A binder for this site must cover a few greasy side chains and a stretch of exposed loop backbone, all set among acidic and basic residues. Burying the greasy parts pays, but burying a charge or a polar group without a partner costs. The target is a bacterial protein described as a transmembrane protein, and the sequence may be just one domain of it.

Target sequence: MARVKFIEYEEAKGKVKEAFDYHIKKSGSVTNMKKALLNDYVTYDTMMGWYTSYDRLVEVVGERAAMILAHSVSTTNGCILCSLFFIRDLKAIGDDPKNLKLTEKEELLSELGKQMVKDPNGITDEFMAKLKKYFNDQEIVVIVGFVSWMIAYNIFNSTLEIDLDESLIPIKGEFEKETWRAKNN

The starting design is a helical minibinder of 69 residues: MSDIYDRLSPRDRERLENFLDFMAKHGGEEGALAFLREQADSEHADDFFLLAIFDLEEVIAYVRAWFSR

Backbone model:
């Protein structure tokens, strides 16, 4: 059970009601994380920067690579909730997270996400040179900026022990730290 | 009864399923129809993914059929 209450639709008023309606219109629903955030509208509004960053990431690397990066960060942080959302998203576009064949670009993005979670100060010039083969400075800023947002979401959800959304419960058992290494390592 | 579900992308099918499941818990069929009509009357009807793609009456028919199951 989450460490804060969830604001429910029937009690939402003013800006909180507008936020609910916005997400219903865009996604069909309001996630448990957002119900927790809407205890404080200013914090909710600030945290929506994640979506602006994610949309820009998709423009830069494509939808599949964005999902792979977000999943890599989330699994490395041990955030089950965030990881399951991206497992579900990958399944919705016809991919199998357990047996994904990553492109070289996707391998580099996945590895960057892991290193940023574990030790951003340990990222080498040699690794960055590999990234710069595929991405210019603007694109690298977008990628790194999004990973920072993904980590913030992971930490928020883990700290408050946000319950799995009902739609994720059927796939709860698919969470795995090494989802991307089905054949190697 | 042309099934709007079959004409949606996989992403938008998920959104539709989310919407129906959400409304089943938050006002049921009547709540879903009221929400649809409210959004259709707004200046921002196209912000709602279903109304950006389909006519209101087509969506209403689908929602009614779904809740009748």
């Amino acid at each position: 059970m989450a460490r804060v209450k969830f604001i429910e639709y029937e009690e939402a008023k003013g800006k909180v009601k507008e936020a609910f309606d916005y997400h219903i219109k865009k996604s069909g629903s309001v996630t448990n994380m957002k119900k927790a955030l809407l205890n404080d509208y200013v914090t909710y509004d600030t945290m929506m920067g994640w979506y602006t960053s994610y949309d820009r990431l998709v423009e830069v690397v494509g939808e599949r690579a964005a999902m792979i990066l977000a999943h890599s960060v989330s699994t490395t942080n041990g955030c089950i909730l965030c990881s399951l959302f991206f497992i579900r998203d990958l399944k919705a576009i016809g991919d199998d997270p357990k047996n994904l064949k990553l492109t070289e670009k996707e391998e580099l993005l996945s590895e960057l996400g892991k290193q940023m979670v574990k030790d951003p100060n340990g990222i080498t010039d040699e690794f960055m040179a590999k990234l710069k083969k595929y991405f210019n400075d603007q694109e690298i800023v977008v990628i790194v900026g999004f990973v920072s947002w993904m980590i913030a979401y992971n930490i928020f959800n883990s700290t408050l022990e946000i319950d799995l959304d009902e739609s994720l419960i059927p796939i709860k058992g698919e969470f795995e730290k090494e989802t991307w290494r089905a054949k190697n390592n | 009864m042309s099934d709007i579900y079959d004409r949606l992308s996989p992403r938008d099918r998920e959104r539709l399923e989310n919407f129906l499941d959400f409304m089943a818990k938050h006002g049921g069929e009547e709540g879903a129809l009221a929400f649809l009509r409210e959004q259709a009357d707004s200046e921002h009807a196209d912000d709602f993914f279903l109304l950006a793609i389909f006519d209101l009456e087509e969506v209403i028919a689908y929602v009614r059929a779904w809740f009748s199951r």

Nothing here was measured: every structure and every effect on binding is a computed prediction.

The binder's first helix runs along target Ile24 and the loop around Gly28, while its second helix and a following loop meet target Lys25. Each variant is made from the best design so far and compared with it.

Should we expect Phe35Leu to leave binding intact, or change it? Change it, for the worse, by prediction. Binder Phe35, in the second helix, rests against target Asp21, Ile24 and Lys25. With leucine, no reliable bound arrangement emerges, so there are no new contacts to inspect. Leucine is still greasy, but perhaps lacks the broad face needed to span all three residues.

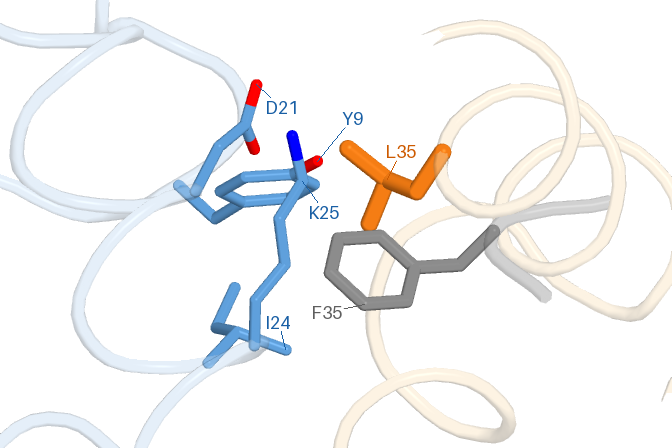
Phe35Leu beside target Tyr9, Asp21, Ile24 and Lys25, with the old side chain gray, the new one orange and the target's residues blue. The close-ups each come from a single predicted structure, whose polar contacts are dashed; the discussion ignores those that don't recur across predictions.

Would Phe19Tyr, Phe48Lys and Phe49Met together disrupt binding? Yes, predicted binding suffers badly. Binder Phe19, in the first helix, lies on target Ile24 and makes a backbone hydrogen bond with Gly28. In the binder's loop, Phe48 leans on target Lys25 and Phe49 grazes it. The variant cannot be placed with confidence. A hydroxyl near Ile24 or a positive charge beside Lys25 could be responsible, but the edits cannot be separated.

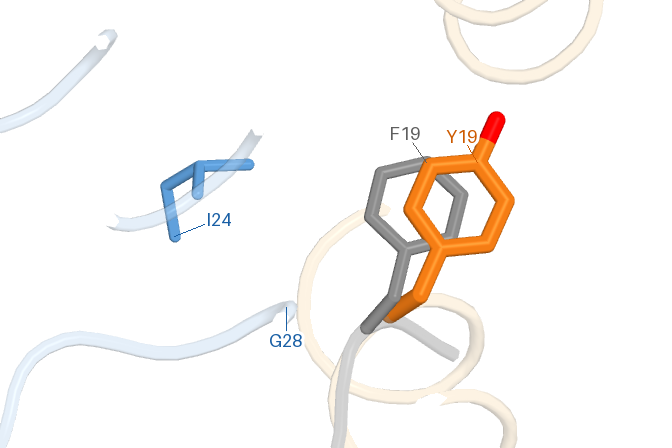
Phe19Tyr with target Ile24 and Gly28.

Is Met23Trp likely to strengthen binding? Yes, the predicted gain is large. Binder Met23, in the first helix, only brushes target Ile24, whereas tryptophan packs against target Tyr9. Its wide ring probably buries surface that methionine leaves open. Elsewhere, binder Arg11 gains a salt bridge to target Glu63, and binder Phe22 loses touch with target Ser29. The edit is carried forward.

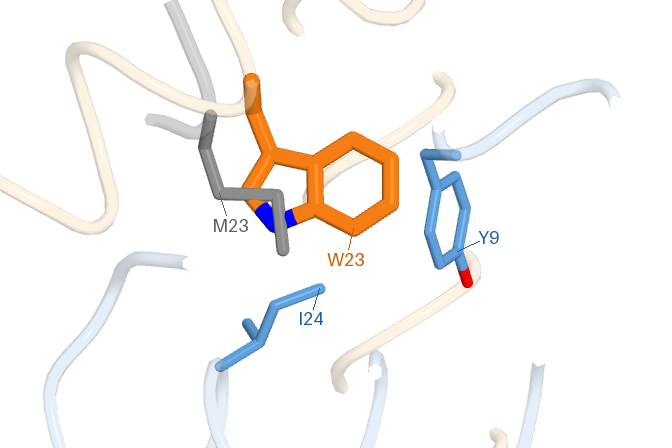
Met23Trp with target Tyr9 and Ile24.

Does the combination of Asn18Asp, Phe22Tyr and Phe48Asn strengthen or weaken the complex? It weakens the modelled complex greatly. Binder Asn18 hydrogen-bonds to the backbone of target Ser27 and touches Gly28 and Ser29. Binder Phe22 covers target Tyr9 and Ile24, and Phe48 meets target Lys25. The variant has no dependable placement. Aspartate cannot donate a hydrogen bond as asparagine can, and both phenylalanine sites become more polar, so any of the three may contribute.

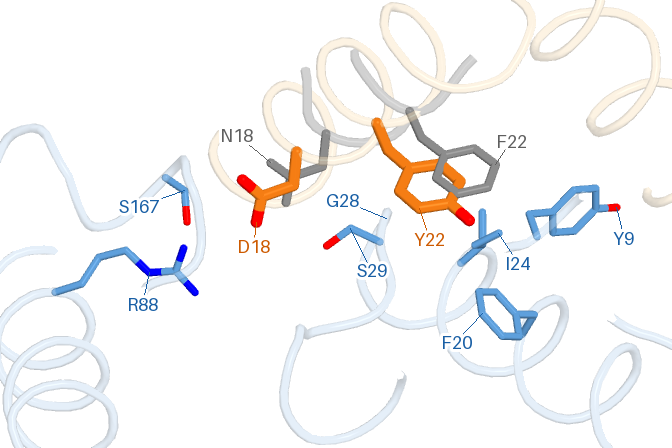
Phe22Tyr and Asn18Asp amid target residues including Tyr9, Ile24, Gly28 and Ser29.

Does Gly31Ala reduce binding? No, predicted binding holds about level. Neither residue makes steady contact with the target from this spot in the binder's second helix. Alanine generally suits a helix better than glycine, but no benefit shows here, and the edit is set aside.

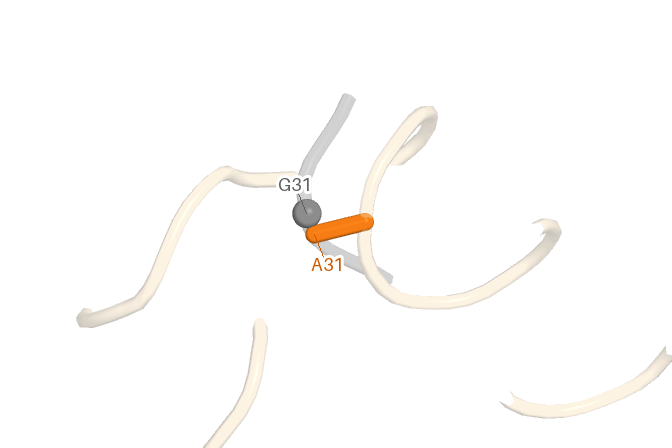
Gly31Ala, with no target residue close enough to draw.

Should we expect Glu38Asp to preserve binding, or alter it? Alter it, and the predicted change is for the worse. Binder Glu38, in the second helix, sits near the like charge of target Asp21, while the shorter aspartate has no steady target contact. Easing a repulsion ought to help, so the contacts do not explain this result. Aspartate's poorer fit to helices is one possibility.

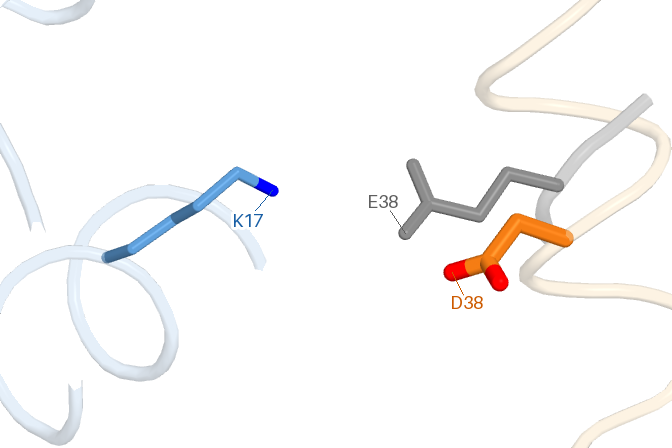
Glu38Asp with target Lys17.

Would Phe22Asp, His26Tyr and Gln39Gly disrupt binding? Yes, severely, according to the prediction. At binder position 22, a ring covering target Tyr9 and Ile24 becomes a charge that skims Gly28, Ser29 and Val30. Binder loop residue 26 trades a hydrogen bond to target Glu10 for packing on Tyr9. Glycine at 39 gives up glutamine's hydrogen bond to target Lys25 and hardly reaches it. Binder Asn18 also loses its hold on target Ser27 and Gly28. New contacts, including binder Phe19 against target Gly28, apparently cannot repay so many losses.

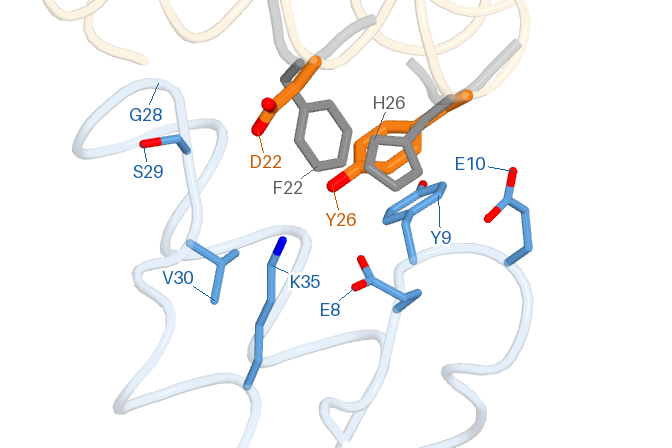
His26Tyr and Phe22Asp near target residues including Tyr9, Glu10, Gly28 and Ser29.

Is Phe35Tyr likely to strengthen binding? No, it is predicted to weaken it sharply. Phenylalanine's seat on target Asp21, Ile24 and Lys25 gives way to an uncertain placement of the binder. The only addition is a hydroxyl, which may be crowded or buried without a partner. Taken with the leucine result, this suggests that position 35 needs both phenylalanine's shape and its nonpolar edge.

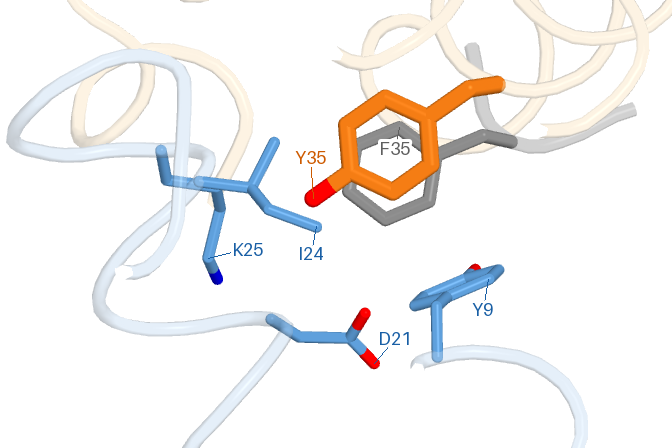
Phe35Tyr with target Tyr9, Asp21, Ile24 and Lys25.

Does Glu14Ile strengthen or weaken the complex? It strengthens the predicted complex. Binder Glu14, in the first helix, forms a salt bridge with target Arg88, and isoleucine packs against that same arginine instead. Binder Pro10 now meets target Ala92, while binder Phe19 and Phe22 add contacts with target Gly28 and Ser29, respectively. An exposed salt bridge competes with water, so covering arginine's hydrocarbon stem may be worth more. This variant becomes the best design so far.

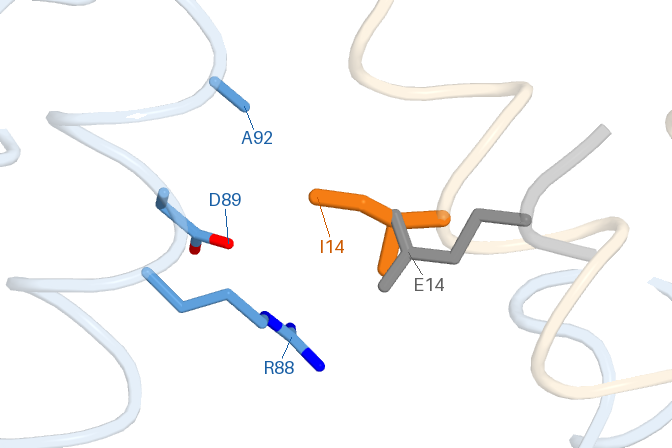
Glu14Ile with target Arg88, Asp89 and Ala92.

Do Arg11Tyr, Arg15Met and Phe48Tyr reduce binding? Yes, computed binding falls a long way. Binder position 11 loses its salt bridge to target Glu63, and the tyrosine only skirts Arg88, Asp89 and Ala92. Methionine at 15 keeps contact with target Ser27 but drops arginine's hydrogen bond to the Lys26 backbone. Tyrosine at 48 still rests on target Lys25, yet binder Gln39 and the Phe49 backbone lose their hydrogen bonds to that lysine. The combined polar losses may explain the fall, though no single edit can be blamed.

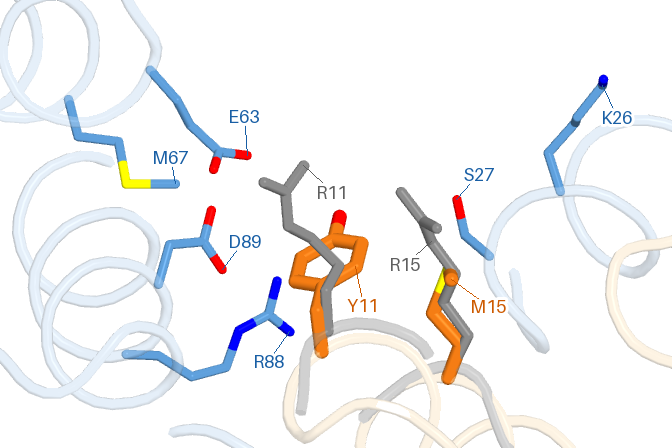
Arg11Tyr and Arg15Met near target residues including Lys26, Ser27, Glu63 and Arg88.

Should we expect Phe22Met, Phe35Leu and Phe48Leu to leave binding intact? No, the prediction changes greatly for the worse. Binder Met22 retains the contacts with target Tyr9, Ile24 and Ser29, and Leu48 still meets target Lys25. Leu35, however, loses target Asp21 and scarcely reaches Ile24 and Lys25. Binder Arg15 and Asn18 also lose their hydrogen bonds to the target backbone. Phe35Leu was unfavorable alone, so it probably contributes, but the share of the other edits is unknown.

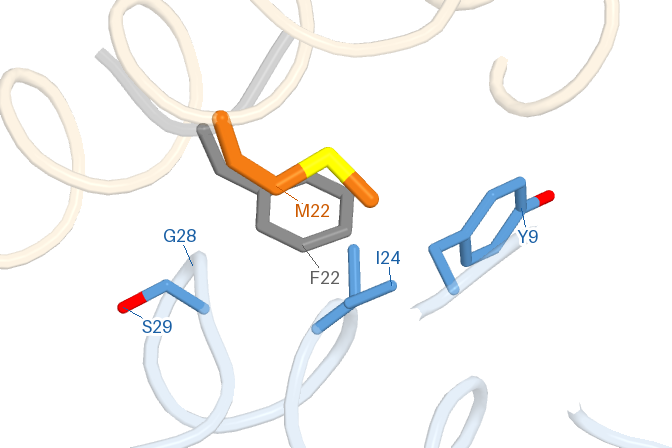
Phe22Met with target Tyr9, Ile24, Gly28 and Ser29.

Would Ser68Ala disrupt binding? No, predicted binding looks essentially undisturbed. Position 68 lies at the end of the binder's third helix, where neither side chain steadily touches the target. The edit is not kept.

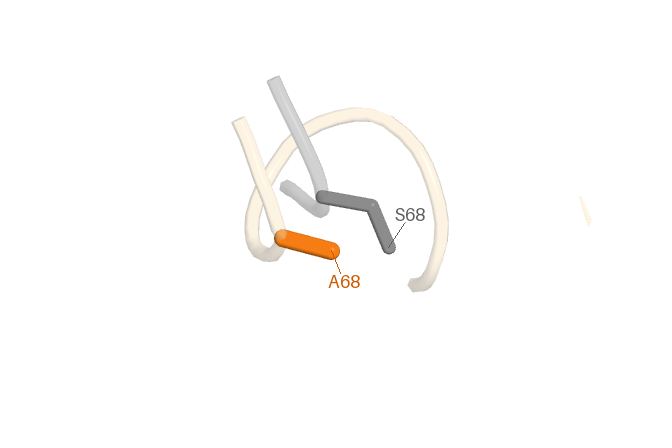
Ser68Ala, with no target residue near enough to show.

Are Arg15Ala, Gly31Ala and Glu43Pro likely to strengthen binding? Yes, the prediction improves. Binder Ala15 still sits against target Ser27, although the hydrogen bond to the Lys26 backbone is gone. Binder positions 31 and 43 have no steady target contact before or after, so the contacts do not account for the gain. Alanine in a helix and proline in a loop might steady the binder, but Gly31Ala alone made little difference earlier, and neither other edit is isolated. All three are carried forward.

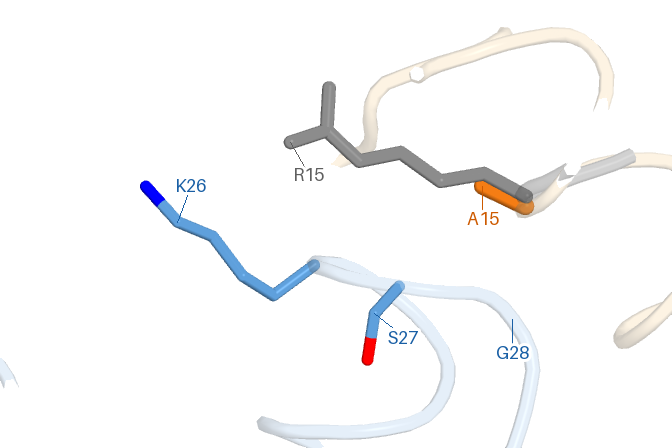
Arg15Ala with target Lys26, Ser27 and Gly28.

Does Trp23Met strengthen or weaken the complex? It weakens it in the prediction. The restored methionine packs on target Ile24 but gives up tryptophan's contact with Tyr9. This reversal supports the inference that a broad ring against Tyr9 is what helps at binder position 23, and tryptophan stays.

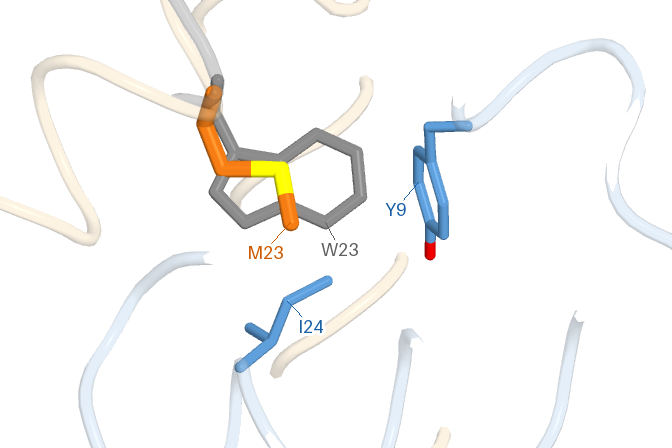
Trp23Met with target Tyr9 and Ile24.

Do Asn18Asp, Phe35Leu and Phe49His reduce binding? Yes, predicted binding drops steeply. Beforehand, binder Asn18 hydrogen-bonds to the target Ser27 backbone, Phe35 spans target Asp21, Ile24 and Lys25, and Phe49 bonds backbone to backbone with that lysine. Afterward, no convincing bound arrangement is found. Leucine at 35 is again a suspect, as is the lost hydrogen-bond donor at 18, but their effects and that of histidine cannot be untangled.

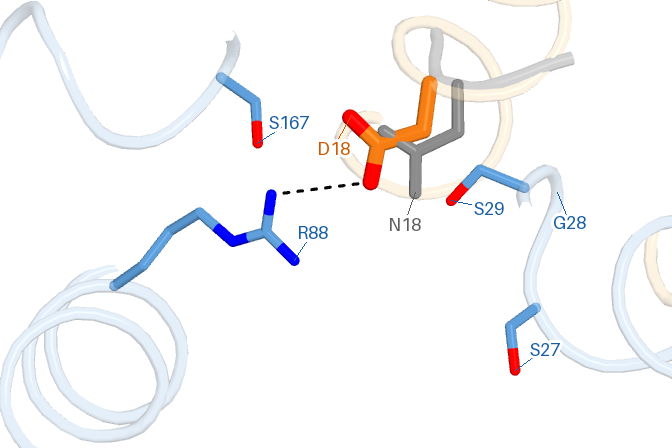
Asn18Asp with target Ser27, Gly28, Ser29, Arg88 and Ser167.

The best design overall carries Glu14Ile, Arg15Ala, Met23Trp, Gly31Ala and Glu43Pro. Its interface is modelled with confidence, and its predicted binding is far better than that of the start.

Final sequence: MSDIYDRLSPRDRIALENFLDFWAKHGGEEAALAFLREQADSPHADDFFLLAIFDLEEVIAYVRAWFSR

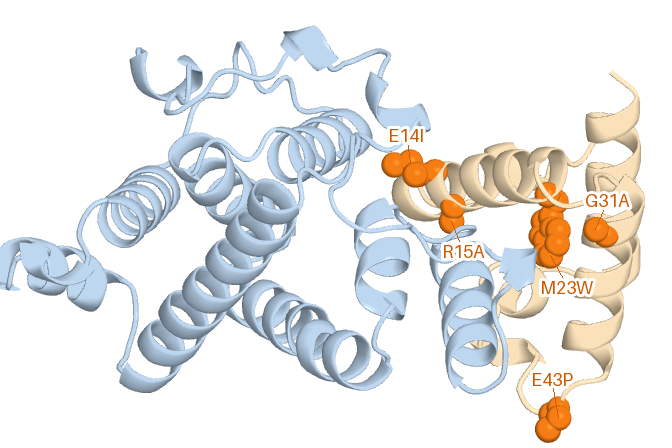
The whole final complex, with the target pale blue, the binder pale orange and the side chains that differ from the start as orange spheres.

The predictions favor a binder with well-fitted nonpolar surfaces: phenylalanine at 35 across target Asp21, Ile24 and Lys25, tryptophan at 23 against target Tyr9, and isoleucine at 14 against target Arg88 and Ala92. Single edits support each of these. Binder Phe19, Phe22 and Phe48 complete the cover over target Tyr9, Ile24 and Lys25, though they were changed only in groups.

Around that core, the favored design keeps polar partners, also untested singly: binder Arg11 for target Glu63, Asn18 for the Ser27 backbone, His26 for Glu10 and Gln39 for Lys25. The binder's own Lys25 pairs with target Glu166, and small alanine suffices at binder position 15. The predictions argue against leucine or tyrosine at 35, methionine at 23, aspartate at 38, and replacing several of the interface's rings or polar partners at once.